Q: The target is a bacterial copper ion binding protein: METFKVKGMSCGHCVKAVEKALGEIPGVTGVRVDLASGQVSVEASGPVDRTVIKEKIEKAGYELG

The starting antibody Fv, numbered sequentially along each chain, is: VH: EVQLVQSGAEVKKPGESLKISCKGSGYTFTDFVVGWVRQMPGKGLEWMGDIDAEKLRSYYSEKFKVQVTISADKSISTAYLQWSSLKASDTAMYYCARSSDESPTIIPYWGQGTLVTVSS VL: DIVMTQTPLSLSVTPGQPASISCRSSQSLLLGNGDILFHWYLQKPGQSPQLLIYEVSNRYEGVPDRFSGSGSGTDFTLKISRVEAEDVGVYYCMQMGYPSLTFGQGTKVEIK

The predicted pose of the binder on its target:
Amino acid sequence: METFKVKGMSCGHCVKAVEKALGEIPGVTGVRVDLASGQVSVEASGPVDRTVIKEKIEKAGYELG
Amino acid sequence: EVQLVQSGAEVKKPGESLKISCKGSGYTFTDFVVGWVRQMPGKGLEWMGDIDAEKLRSYYSEKFKVQVTISADKSISTAYLQWSSLKASDTAMYYCARSSDESPTIIPYWGQGTLVTVSS
Amino acid sequence: DIVMTQTPLSLSVTPGQPASISCRSSQSLLLGNGDILFHWYLQKPGQSPQLLIYEVSNRYEGVPDRFSGSGSGTDFTLKISRVEAEDVGVYYCMQMGYPSLTFGQGTKVEIK
């Protein structure tokens, strides 16, 4: 499980957009978001490239903090 | 056809509890976020919060965070908005709304509204 | 919270004439990827809100071409090229940016 700070999420709709984007990454088995802190936890079956996570978050319109 | 059908109008007294419902049909309920919007008499729209129907995780506007509970029952495709103790200032129309198929941040589907009247 | 300020708050229009509604946000709504989560809704008398324009300028399905949206950053405009009787109601802008989802106060459009 790896944890990241994501900025720009304002409600459950934004959370869903982030979860959807990260769920597209091969090997990701779970995504959890704490909206209040902006913390996002990613569970995966193997290592996930941090560059890929950053790309997905930014493409969805949010910032990796 | 996507439909959101809300429970009927309510007339309550201050201090009473209330749970209103929003039943979704024509789609897979667990795929979407359902939100709740308040409209006080003669006033504009206020977002209250929403729920991811798959994860059953609710998110609230800070203003409404301690005033209401948002929940859902997957088995009957229904989202809920509830108060433990109503106040006269809770008198309003309440709408549920669902995100689009294409994007969680586009909200095109709305229920017909539930009028809640709270008076002594 | 981001404050959404609509002008005018009320508009009386002769049928067939154009109408224009402004919405100004208290801070930029531009996301890092260039998207702007800004929408327009119409609430006709006695009805639920209906989506007209999503993401600034995209007409939702079934919305007539007389409706158009534009804007950037903090200033947004909804235009109705020819107001019809069915366009009567209250128009709301809405944003889904940080830190919360907020609506403008509404613009009531009437036929005179």

A: All structures and outcomes here come from comparing computed models of the complex, not from measurement.

Q: Does light L37K make a better or a worse binder?

A: A better one, as predicted. In CDR-L1, leucine only grazes target Y62, whereas lysine hydrogen bonds to the backbone of target A60. Nearby, light G34 gains a backbone bond to target E58. These polar links probably outweigh the contacts lost elsewhere, and this mutant becomes the incumbent.

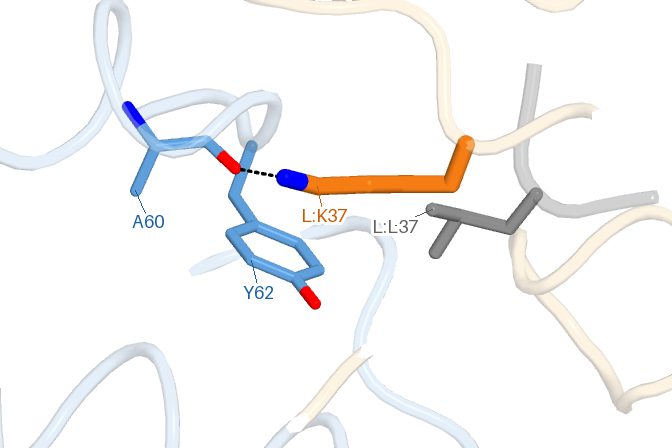
Light L37K, with the old side chain gray, the new one orange, and target A60 and Y62 blue. Here and below, any dashes link polar atoms that lie close in one sampled model; only those that persist from model to model count as bonds in the text.

Q: If we introduce light Y98G, should we expect improvement?

A: Yes, improvement is expected. The CDR-L3 tyrosine rests against target G8; glycine instead makes a backbone-to-backbone hydrogen bond with target S10, and light M96 gains contact with target C14. Shedding the ring may let the loop settle closer. The swap is kept.

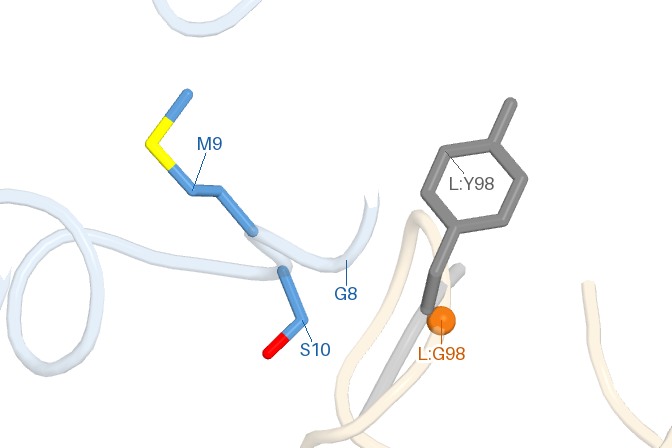
Light Y98G with target G8, M9 and S10.

Q: Would heavy S103T with light G32S strengthen the grip?

A: No, the predicted grip weakens, so both are dropped. Heavy 103 has no lasting contact either way. Light S32 gains a backbone hydrogen bond to target E63, but neighbouring light L31 loses target Y62 and light N33 loses its backbone bond to target E58. Neither swap can be blamed alone.

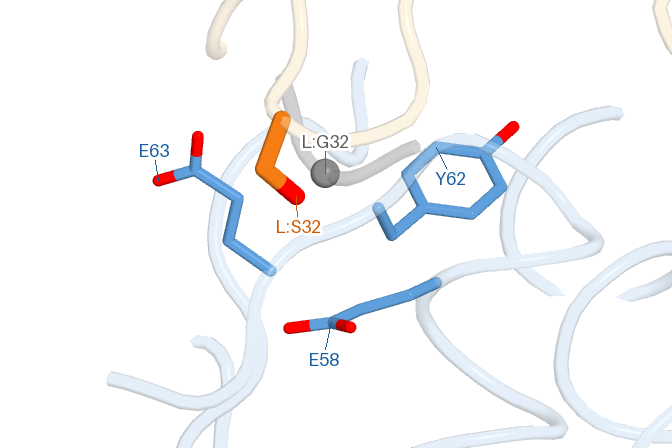
Light G32S with target E58, Y62 and E63.

Q: Which direction does binding move with light P99G?

A: Predicted binding stays flat. The CDR-L3 proline brushes target M9 and S10. Glycine's backbone bonds to that serine, but light G98 loses its own bond there, apparently an even trade. The incumbent stays.

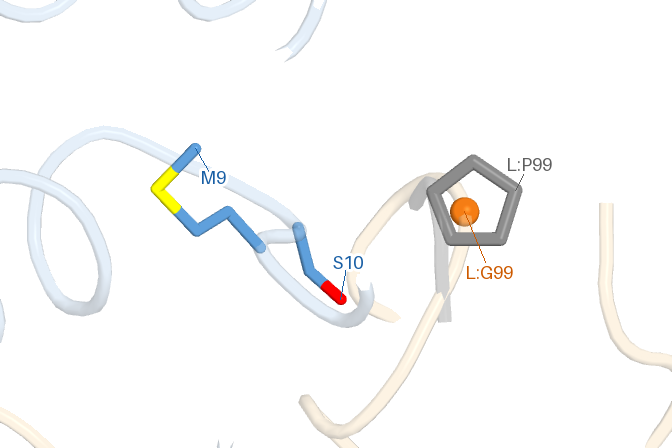
Light P99G with target M9 and S10.

Q: How would you characterise heavy Y59F with heavy I107L?

A: Modelled binding is greatly impaired, and neither is kept. In CDR-H2, phenylalanine covers target G12, V15 and L35 as tyrosine does. In CDR-H3, leucine largely gives up isoleucine's packing against target H13, and heavy T105 loses target H13 and C14. That loosening could be responsible, but so could the missing hydroxyl.

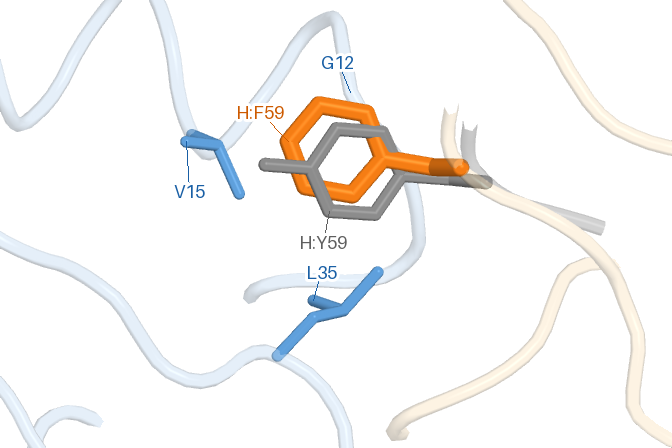
Heavy Y59F with target G12, V15 and L35.

Q: Is heavy D52Y with light K37V bad news for binding?

A: Yes, it is predicted to be very bad news. The swaps remove the aspartate's salt bridge to target K16 and the lysine that bonds to target A60. The mutant cannot be placed reliably on the target, so its new contacts are unknown. The incumbent stands.

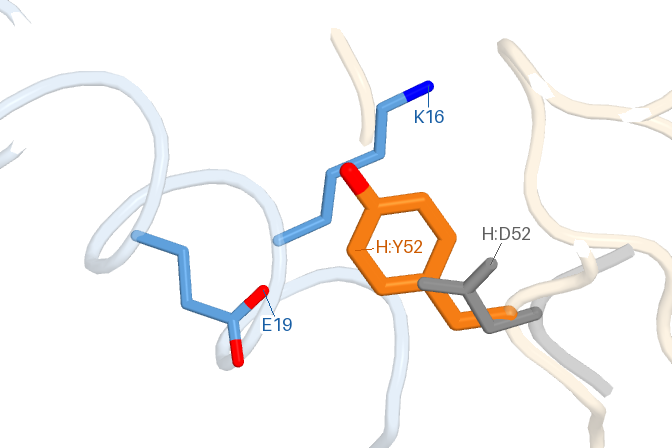
Heavy D52Y with target K16 and E19.

Q: Is the binder better or worse with light G97D?

A: Neither; it is predicted to be comparable, and the swap is set aside. Glycine skims target G8, and aspartate only skims G8, S10 and G61. Light K37 gains a hydrogen bond to target G61 while light G98 loses one to target S10, perhaps cancelling out.

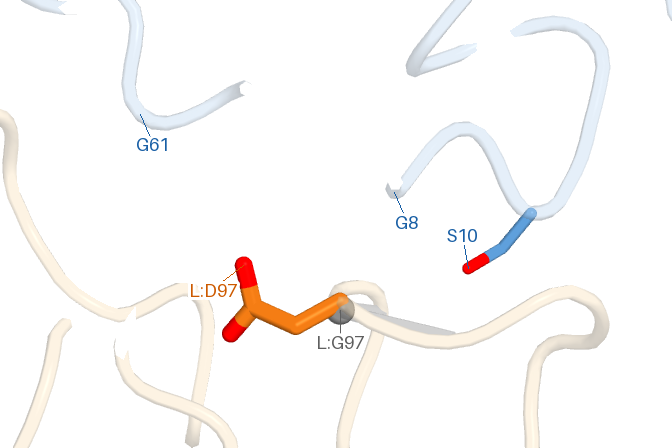
Light G97D with target G8, S10 and G61.

Q: Should we expect heavy D50T to improve the binder?

A: No, expect a steep decline. This CDR-H2 aspartate hydrogen bonds to the backbone of target G12, whereas threonine bonds to target H13. Heavy K55 also loses its salt bridge to target E19. A carboxylate probably suits the start of this target helix, where backbone amides are exposed. Aspartate stays.

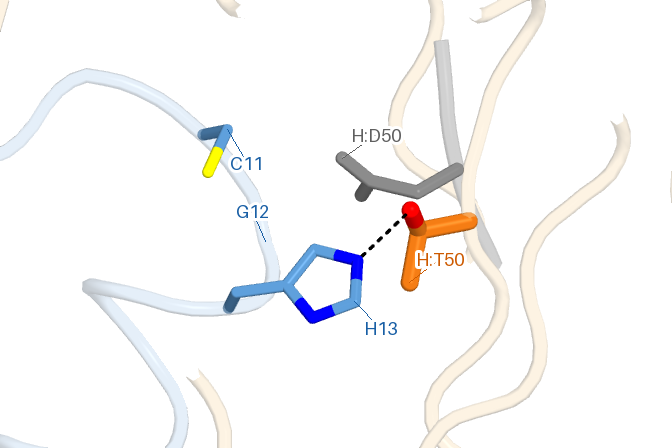
Heavy D50T with target C11, G12 and H13.

Q: Would light K37L tighten the hold on the target?

A: No, the computed hold is much weaker. Returning to leucine removes the hydrogen bond to target A60 and most contact with target Y62, while light L31 slips off target Y62 and E63. Lysine appears to position its whole loop, and is retained.

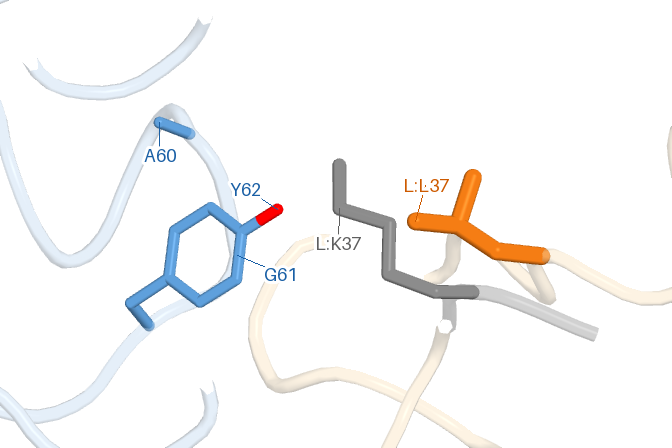
Light K37L with target A60, G61 and Y62.

Q: Which way does binding go with light L31I?

A: Downward, in the prediction. Both isomers lie against target Y62 and E63. Light N33 gains a bond to target K59 and heavy T105 loses target C14, which does not clearly explain the decline. Leucine stays.

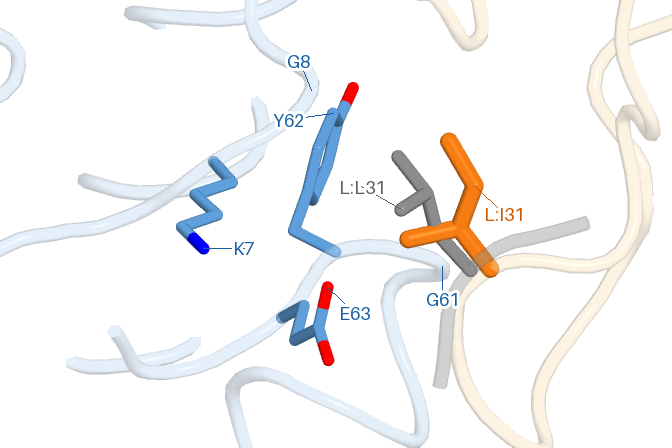
Light L31I with target K7, G8, G61, Y62 and E63.

Q: What is the binding outcome of heavy D52W?

A: Predicted binding is impaired. Tryptophan lies against target K16 and E19 but cannot replace aspartate's salt bridge to K16. The bridges from heavy E54 and K55 also go, although heavy R57 gains one. This charged patch seems to prefer a matching charge to bulk, and the incumbent holds.

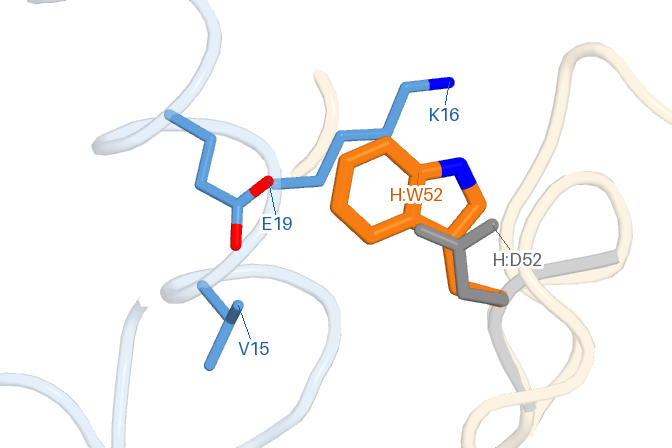
Heavy D52W with target V15, K16 and E19.

Q: Is heavy R57I bad news?

A: It is predicted to be neither good nor bad. The CDR-H2 arginine hardly reaches target V33 in the incumbent, and isoleucine makes no persistent contact, so little seems to be at stake. The swap is not adopted.

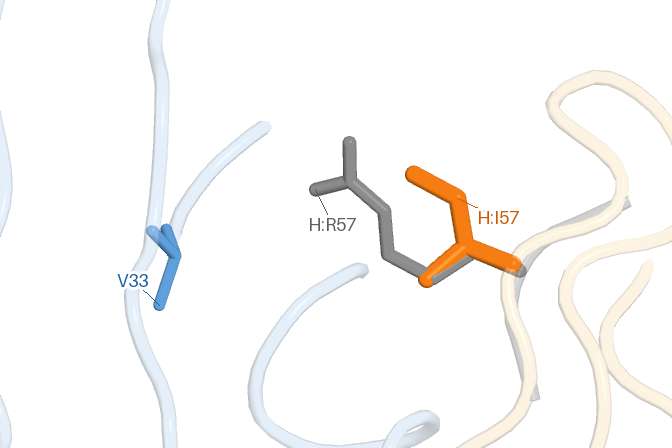
Heavy R57I with target V33.

Q: Do heavy S99G and light G97S together make a better or a worse binder?

A: A better one, by prediction, and this mutant becomes the incumbent. Heavy 99, in CDR-H3, only grazes target H13 either way. Light 97 goes from skimming target G8 to bonding target S10 through its backbone, while light G98 loses its backbone-to-backbone link there. That exchange does not clearly explain the gain, and neither swap earns sole credit.

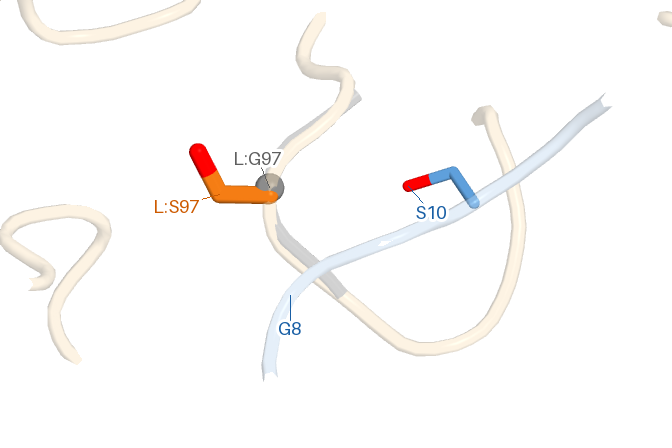
Light G97S with target G8 and S10.

Q: If we introduce heavy E102D and light L101P, should the binder improve?

A: No, expect a decline. Heavy 102 goes from no stable contact to brushing target K20. Proline sits more firmly than leucine against target S10 and C11, but heavy W47 shifts from target C11 to H13 and light M96 loses target C14. Disturbed packing around the cysteines may be the cost. Both are dropped.

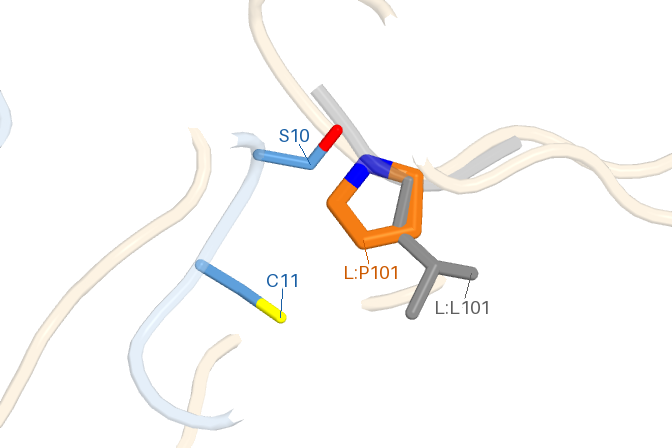
Light L101P with target S10 and C11.

Q: Would heavy T105S strengthen binding?

A: No, modelled binding weakens. The CDR-H3 threonine nestles against target H13 and C14, whereas serine only brushes target H13 and Y62. Threonine's methyl group probably fills useful space, and it stays.

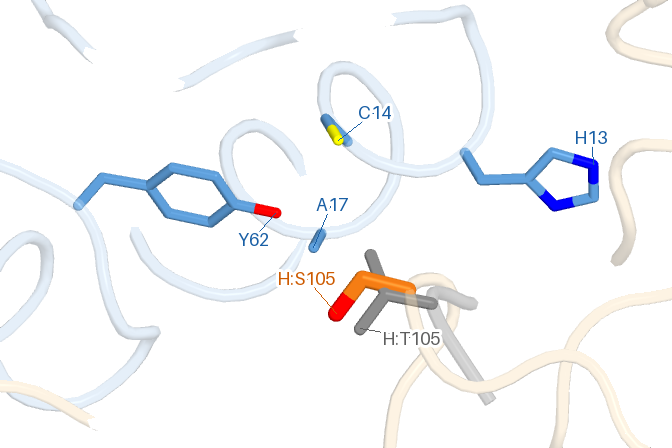
Heavy T105S with target H13, C14, A17 and Y62.

Q: Where does binding move with heavy G35N?

A: Sharply downward, as computed. The CDR-H1 glycine scarcely meets target H13. Asparagine hydrogen bonds to it, but heavy P104 loses target K16 and K20, and heavy T105 loses target C14. The added side chain may crowd CDR-H3 out of position. Glycine stays.

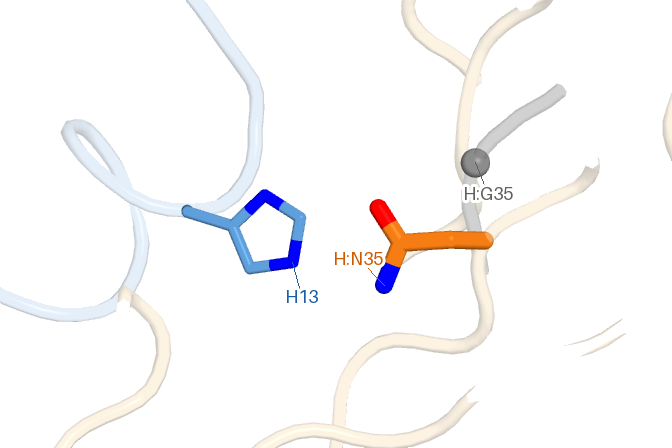
Heavy G35N with target H13.

Q: Which design is best overall?

A: The incumbent with heavy S99G and light L37K, G97S and Y98G. It is predicted to bind far better than the start, with a confidently modelled interface: VH: EVQLVQSGAEVKKPGESLKISCKGSGYTFTDFVVGWVRQMPGKGLEWMGDIDAEKLRSYYSEKFKVQVTISADKSISTAYLQWSSLKASDTAMYYCARGSDESPTIIPYWGQGTLVTVSS VL: DIVMTQTPLSLSVTPGQPASISCRSSQSLLLGNGDIKFHWYLQKPGQSPQLLIYEVSNRYEGVPDRFSGSGSGTDFTLKISRVEAEDVGVYYCMQMSGPSLTFGQGTKVEIK

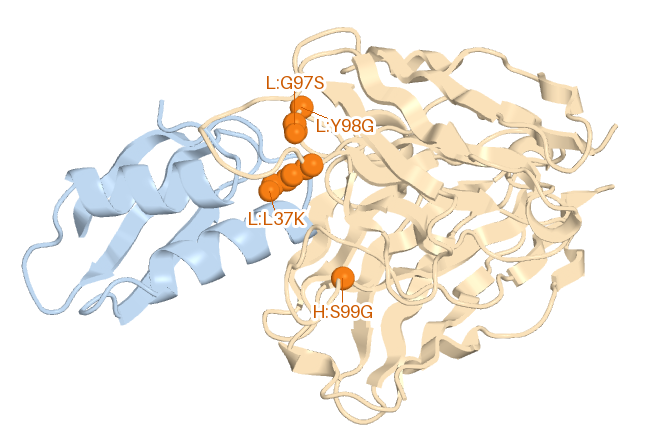
The final complex, with the target pale blue, the binder pale orange, and side chains that differ from the start as orange spheres.

Q: What does this target want from a binder?

A: The predictions favor a close fit around target H13 and its helix: aspartate at heavy 50 for the backbone of target G12, threonine at heavy 105, and glycine leaving room at heavy 35. The best design also keeps heavy V33, Y59, P104 and I107 against that helix and heavy W47 on target C11. Its charges are matched, with heavy D52 and E54 facing target K16, and heavy K55 facing target E19.

On the light chain, they favor lysine at 37 for the backbone of target A60, leucine at 31 against target Y62 and E63, and small residues at 97 and 98, whose backbones join that of light M96 in bonding to target S10.

They disfavor aromatic bulk at heavy 52, trimming heavy 105, and crowding target H13. A new hydrogen bond is no assurance of a predicted gain, especially when the surrounding packing is lost.